The target is the ChsH2 rubredoxin-like zinc ribbon domain-containing protein from Streptomyces.

Target sequence: MAAGLRKSDEAEATTLYFQRCTWCGTVSYNRLLCPACQSTELRTEPSQGIGTVRHSRAILCNTPSARNVSLVEMAEGFVVRGRVMGVSVGIPTGSRVQLFTTKDSVRQEPLFRLLDDRHK

Starting minibinder: DNKGYYYRVYLTIRVHGRVFRAELRVSRSELEELKRRLYERLGRENVSISYEKIPKYYDDGFYGVEIADVYILINILAQ

This is the structural model for those sequences.
Amino acid sequence: MAAGLRKSDEAEATTLYFQRCTWCGTVSYNRLLCPACQSTELRTEPSQGIGTVRHSRAILCNTPSARNVSLVEMAEGFVVRGRVMGVSVGIPTGSRVQLFTTKDSVRQEPLFRLLDDRHK
Amino acid sequence: DNKGYYYRVYLTIRVHGRVFRAELRVSRSELEELKRRLYERLGRENVSISYEKIPKYYDDGFYGVEIADVYILINILAQ
């Protein structure tokens, strides 16, 4: 059992929020104006935290700082740039991931963990 | 081959009871100006800014929000 954090604190640390335009329904992330209709009427909504890697590349290869930079399409339809933990190489496209924390203490970026719930 | 740094900024602002969150990539001078303009226009109690200094060679080229969009938003909403 995970201990040391209350459920509300844990949810806050592991909950990614996105925007939905109340006029046109466009889903976005890290936006102040709707990218489709320019409305300021954006509702902030919590993500389920499940996504799929759309693009990934390794940076600083062959150094102690090697890591990946991954574009993750979240189930809600917005794209987030972050890092997949535990690996320093590019992550195969189509890999399923779950948000681990919204701000990594080192890089202040979303950190994801690989999900292996495929039936093989 | 950029040897400089940029700032990744995590911005939360409150305007007329509404909360907006954004992530930006800015230079040092842009960060200082952003802080000054937002605090002056909205008040410190309505602005939360955290940031980190990042070497430019870590740049993946996509952040989502242009600093000008922040200024457009507050001009629209905080008449």

All structures and binding effects here are model predictions, and experiments might show something different.

Trial 1 makes the substitutions R8→D and A22→E in the binder's strands. R8 grazes target Q108 and E109, and A22 rests on target L32. In this binder, the pair is predicted to reduce binding sharply. No reliable complex emerges, perhaps because a carboxylate is poorly suited to lying against leucine. The starting design remains the current lead.

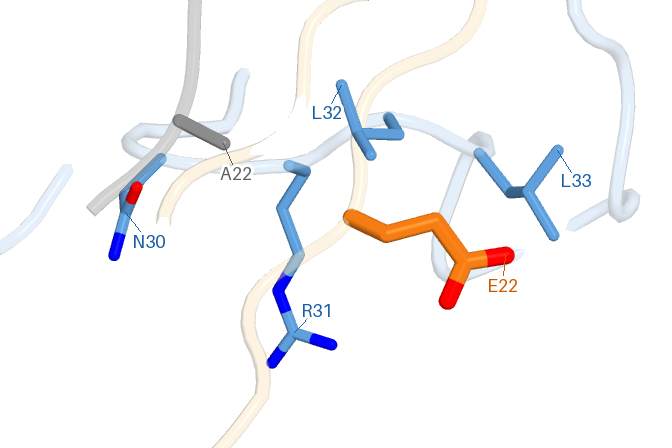
A22→E near target N30 to L33, with the old side chain gray, the new one orange and target residues blue. Only one of the repeated predictions is pictured each time, with dashes for its possible hydrogen bonds; the discussion ignores those that don't recur across predictions.

Trial 2 combines F20→W, on the second strand against target L32, with E52→L, in a loop that brushes target Q108. If these are made, binding is expected to be much poorer. The variant cannot be placed with confidence. Tryptophan may be too bulky here, but neither substitution is tested alone.

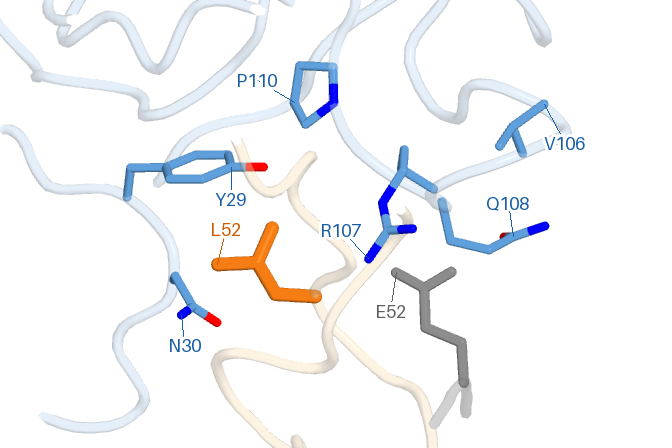
E52→L with target Y29, N30, V106 to Q108 and P110.

Trial 3 makes E52→R and Y63→E, at loop positions in light contact with target Q108 and R81, respectively. The variant is predicted to bind far less avidly than the current lead. An acid near target R81 looks attractive, but no dependable binding mode results, leaving the loss unexplained.

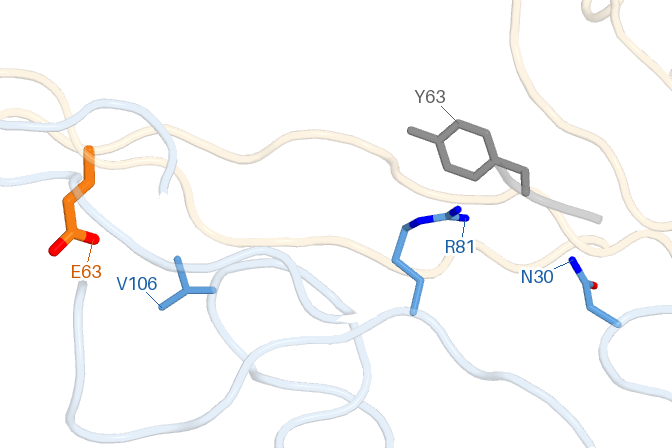
Y63→E with target N30, R81 and V106.

Trial 4 pairs Y63→Q with I72→R. Y63 skims target R81, while I72, on the second helix, skims target L33. Applied to this binder, the pair is predicted to be highly beneficial for binding. The binder repositions, with Q63 lying against target R81 and hydrogen bonding to its backbone, and R72 resting on target L33 despite the positive charge of target R31 nearby. Binder R18 gains a hydrogen bond to target T40, and binder D59 a salt bridge to target R67. Glutamine's flexible amide may reach backbone that tyrosine cannot, though the credit cannot be divided. Both substitutions are carried forward.

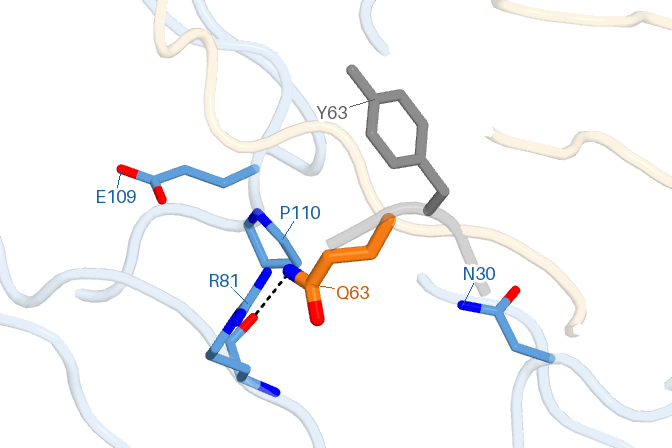
Y63→Q with target N30, R81, E109 and P110.

Trial 5 makes Q63→Y and V65→Q in the binder's loop, where Q63 bonds to the backbone of target R81 and V65 sits against target N30 and L32. Under these substitutions, the interface is expected to become much weaker. Q65 bonds to the backbone of target L32, but Y63 has no lasting contact, and the binder's loop loses its hydrogen bonds to target R107 and Q108. Removing the amide at 63 plausibly unseats the loop.

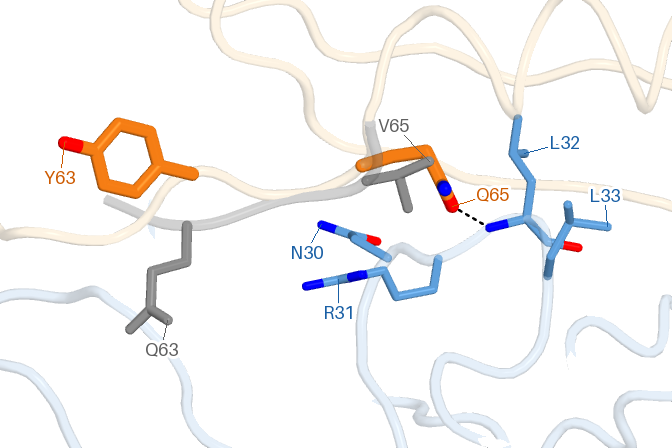
V65→Q and Q63→Y with target N30 to L33.

Trial 6 couples Q63→Y, again at the contact with target R81, to F62→S, which replaces a ring just reaching target R81 and Q108. In this binder, the pair greatly reduces predicted binding. S62 has no stable partner, Y63 makes only glancing contacts, and the bonds to target R107 and Q108 disappear again. This points toward the shared Q63→Y without isolating it.

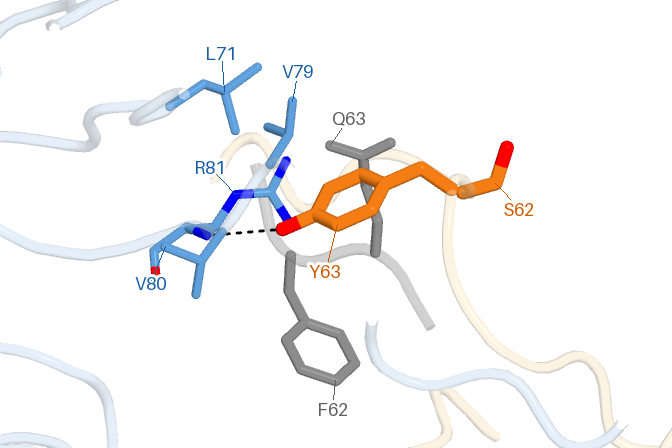
Q63→Y and F62→S with target L71 and V79 to R81.

Trial 7 makes D60→T and G61→E. D60 pairs backbone to backbone with target Q108, and G61 lightly touches target R81 and R107 to E109. With both made, binding is expected to be far poorer. The binder moves, T60 hydrogen bonds to target R57, and E61 finds only loose contacts. The original loop placement may need glycine's small size or flexibility.

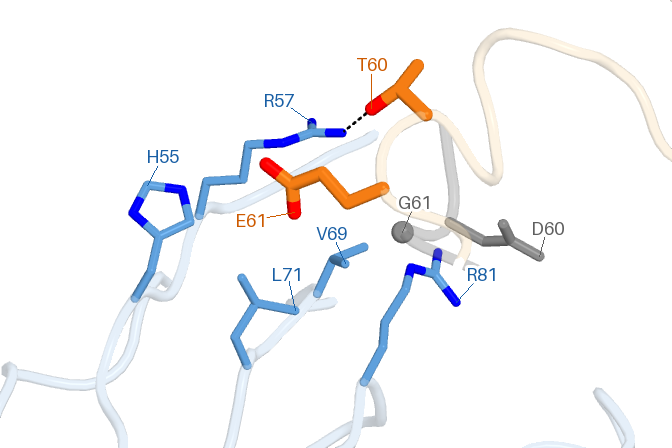
G61→E and D60→T with target H55, R57, V69, L71 and R81.

Trial 8 combines Q63→D, at the bond to target R81, with D69→E on the second helix. D69 forms a salt bridge with target R31 and bonds to the backbone of target L32. The variant is predicted to bind less avidly than the current lead. E69 keeps both interactions and adds a bond to the backbone of target L33, but D63 only brushes target R81. Aspartate is shorter than glutamine and lacks its hydrogen bond donor, which may explain the loss.

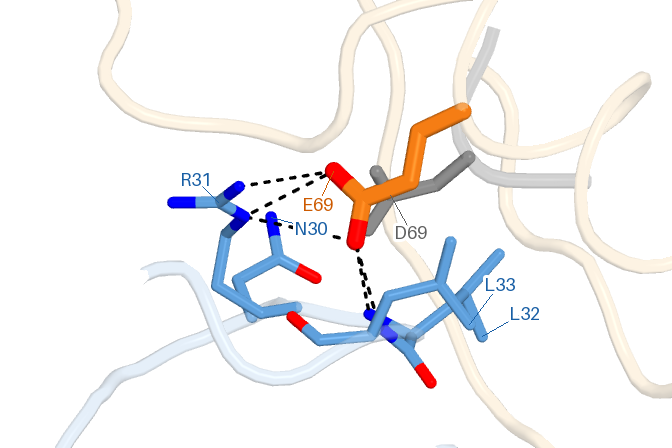
D69→E with target N30 to L33.

Trial 9 makes K3→D and R8→P. K3 has no consistent target contact, and R8, on the first strand, grazes target Q108. Applied to this binder, the pair is predicted to be beneficial for binding. Neither new residue engages the target. Binder Q63 gains a backbone hydrogen bond to target N30, while binder D59 loses its salt bridge to target R67. These contacts do not clearly explain the gain, though less positive charge may suit this arginine-rich site. Both substitutions join the current lead.

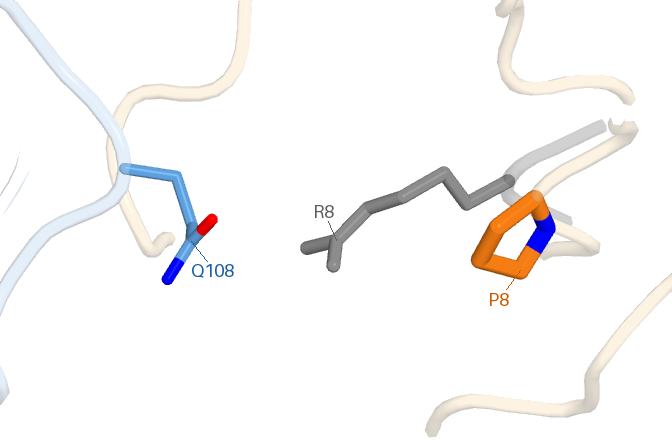
R8→P with target Q108.

Trial 10 makes F20→W and E23→P on the second strand. F20 now lies against target T40, and E23 has no regular partner. Under these substitutions, the modelled interface becomes much weaker. W20 reaches target L32 and bonds to the backbone of target T40, but the binder shifts and loses its loop bonds to target R107 and Q108. The larger ring may displace it, or proline may distort the strand.

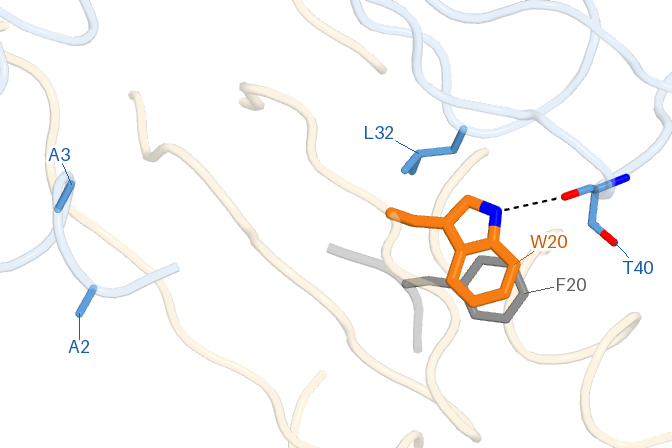
F20→W with target A2, A3, L32 and T40.

Trial 11 pairs R18→P with V19→S on the same strand. R18 hydrogen bonds to the side chain and backbone of target T40 and forms a salt bridge with target E41, whereas V19 makes no sustained contact. In this binder, the pair is predicted to reduce binding. Neither replacement engages the target, so the loss of arginine's polar network is the probable cost.

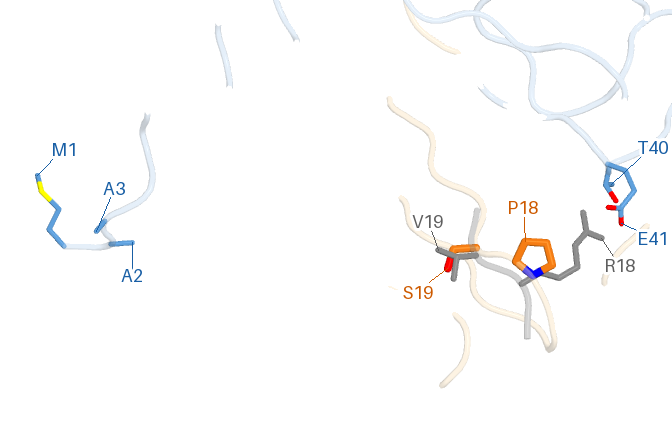
R18→P and V19→S with target M1 to A3, T40 and E41.

Trial 12 makes F20→Y and R72→Q. F20 rests on target T40, and R72 on target L33, close to target R31. If these are made, binding is expected to be much poorer. Although a like-charge pairing is removed, no convincing complex forms. The added hydroxyl may fit badly, or arginine's long side chain may be missed.

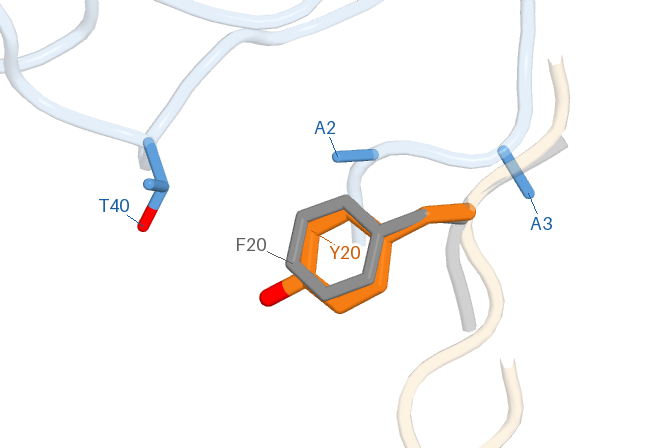
F20→Y with target A2, A3 and T40.

Trial 13 combines Y58→S with D69→N. Y58 just reaches target V106, while D69 holds target R31 and the backbone of target L32. This variant is predicted to bind less avidly than the current lead. S58 has no stable contact, and N69 only skims target R31 to L33, without the salt bridge or hydrogen bond. Neutralizing position 69 seems the likelier cause.

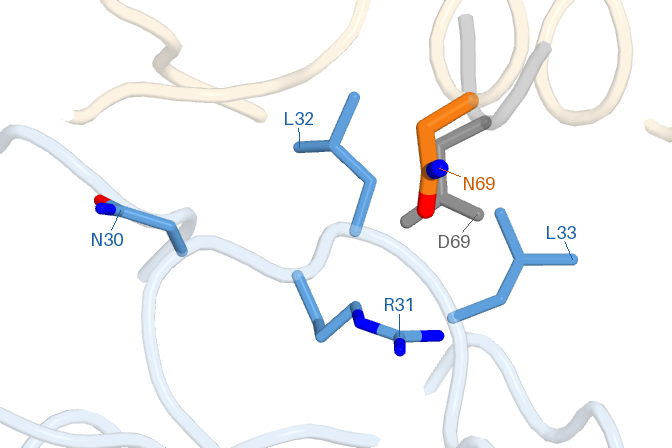
D69→N with target N30 to L33.

Trial 14 makes Q63→S and V70→W. Q63 bonds to target N30 and R81, and V70, on the second helix, sits against target L32. Applied to this binder, the pair is predicted to be severely detrimental to binding. The variant has no trustworthy placement. Serine may be too short to reach target R81, and tryptophan may crowd target L32.

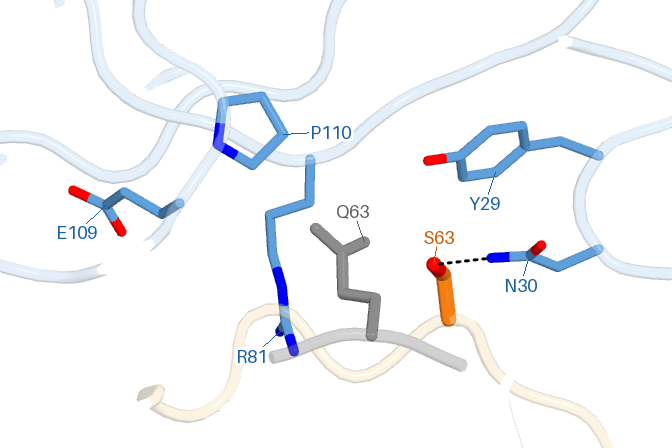
Q63→S with target Y29, N30, R81, E109 and P110.

Trial 15 pairs D60→V, at the backbone pairing with target Q108, with D69→K, at the salt bridge to target R31. Under these substitutions, the interface is expected to become far weaker. No arrangement is predicted with confidence. Lysine would presumably repel target R31, and the binder also gives up two acids facing a basic surface.

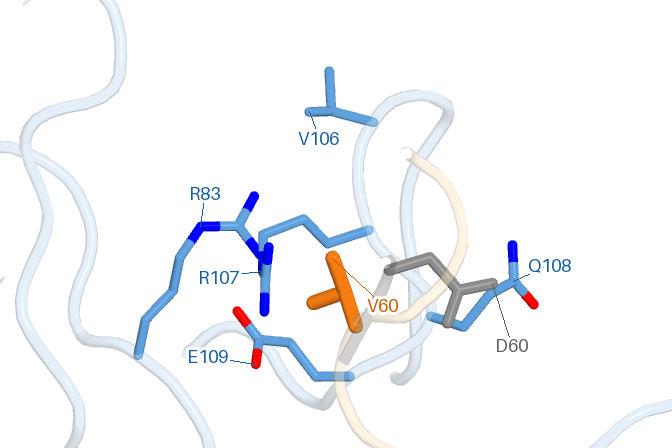
D60→V with target R83 and V106 to E109.

Trial 16 makes R18→E and V70→A. R18 engages target T40 and E41, and V70 contacts target L32. In this binder, the pair sharply reduces computed binding, leaving no reliable complex to inspect. Glutamate probably repels target E41, while alanine would cover less of the leucine.

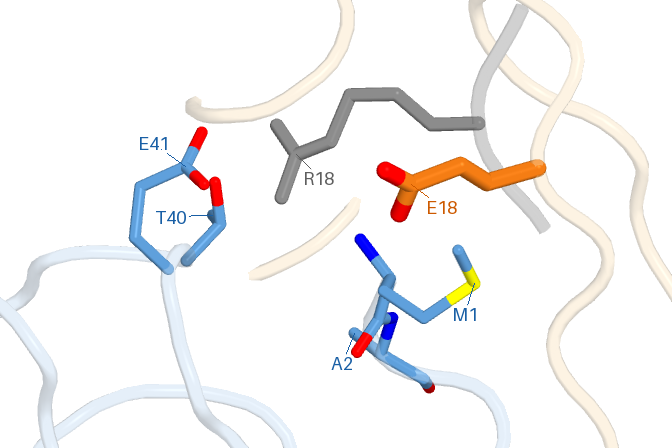
R18→E with target M1, A2, T40 and E41.

Trial 17 combines D60→Q with G64→T. D60 bonds to target Q108, and G64 brushes target N30. With these made, binding is expected to be much poorer. Q60 loses contact and T64 merely grazes target N30 and K103, while the loop's hydrogen bonds to target N30, R81 and R107 break. A branched residue in place of glycine may reshape the loop, although position 60 could matter as much.

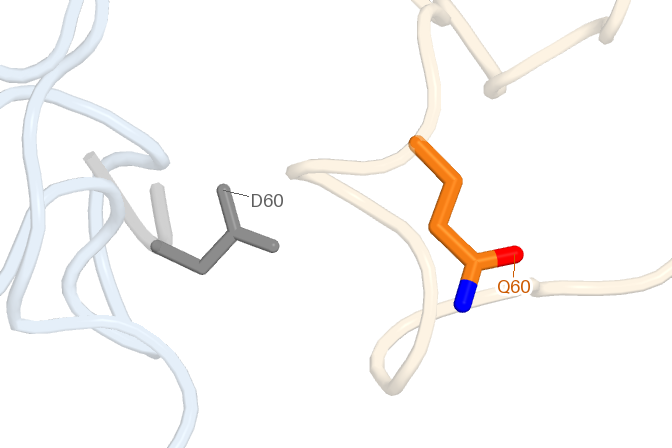
D60→Q, with no target residue near enough to draw.

Trial 18 makes Q63→Y and D69→E, replacing the partner of target N30 and R81 and the partner of target R31 and L32. The variant is predicted to bind far less avidly than the current lead. E69 keeps the salt bridge and bonds to the backbone of target L32 and L33, but Y63 moves onto target L71, and the loop releases target R107 and Q108. Extra contacts at 69 apparently cannot make up for losing glutamine at 63.

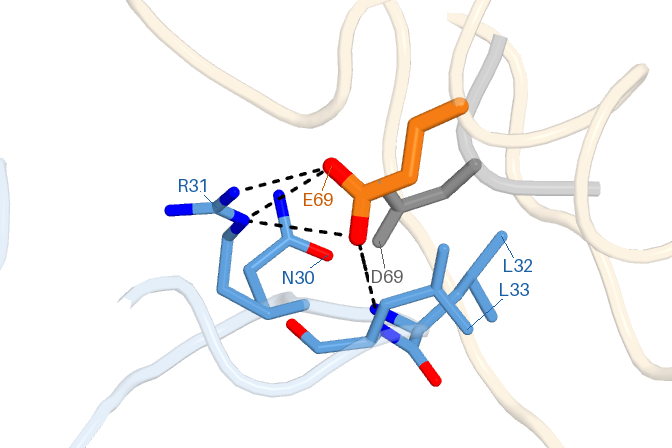
D69→E with target N30 to L33.

The best design overall is the trial 9 variant, which carries K3→D, R8→P, Y63→Q and I72→R and is predicted to bind far better than the start, with a confidently modelled interface.

Final sequence: DNDGYYYPVYLTIRVHGRVFRAELRVSRSELEELKRRLYERLGRENVSISYEKIPKYYDDGFQGVEIADVYRLINILAQ

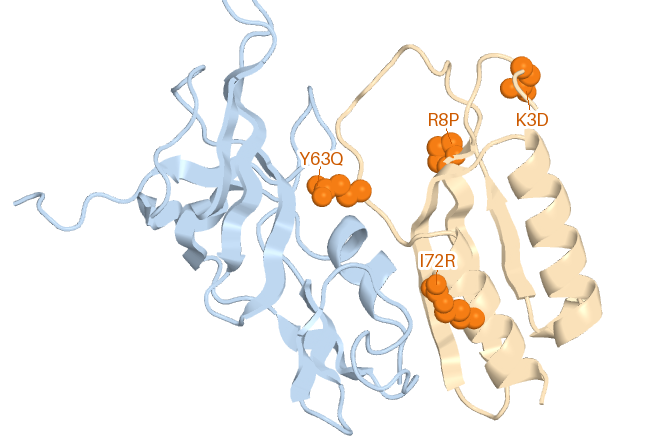
The final complex, with the target pale blue, the binder pale orange and side chains that differ from the start as orange spheres.

The predictions favor a binder that covers target L32, L33 and T40 with hydrophobic side chains, here F20, A22, V65, V70, L73 and I76, helped by the long side chain of R72. Around this patch they favor three polar anchors on the binder: arginine at 18 for target T40 and E41, an acid at 69 for target R31, and glutamine at 63 for the backbone of target R81. The binder's loop does best with D60, G61 and G64 intact, in a shape that lets the backbone of D59 and D60 bond to target R107 and Q108. Less positive charge near the binder's N-terminus may also help.

Because the substitutions come in pairs, the cautions for single positions are inferences. The predictions disfavor larger rings at binder position 20, an acid at 22, a much larger or smaller side chain at 70, loss or reversal of charge at 18 or 69, and tyrosine, serine or an acid at 63. They also favor keeping the loop's hydrogen bonds over gaining local contacts that come with a displaced loop.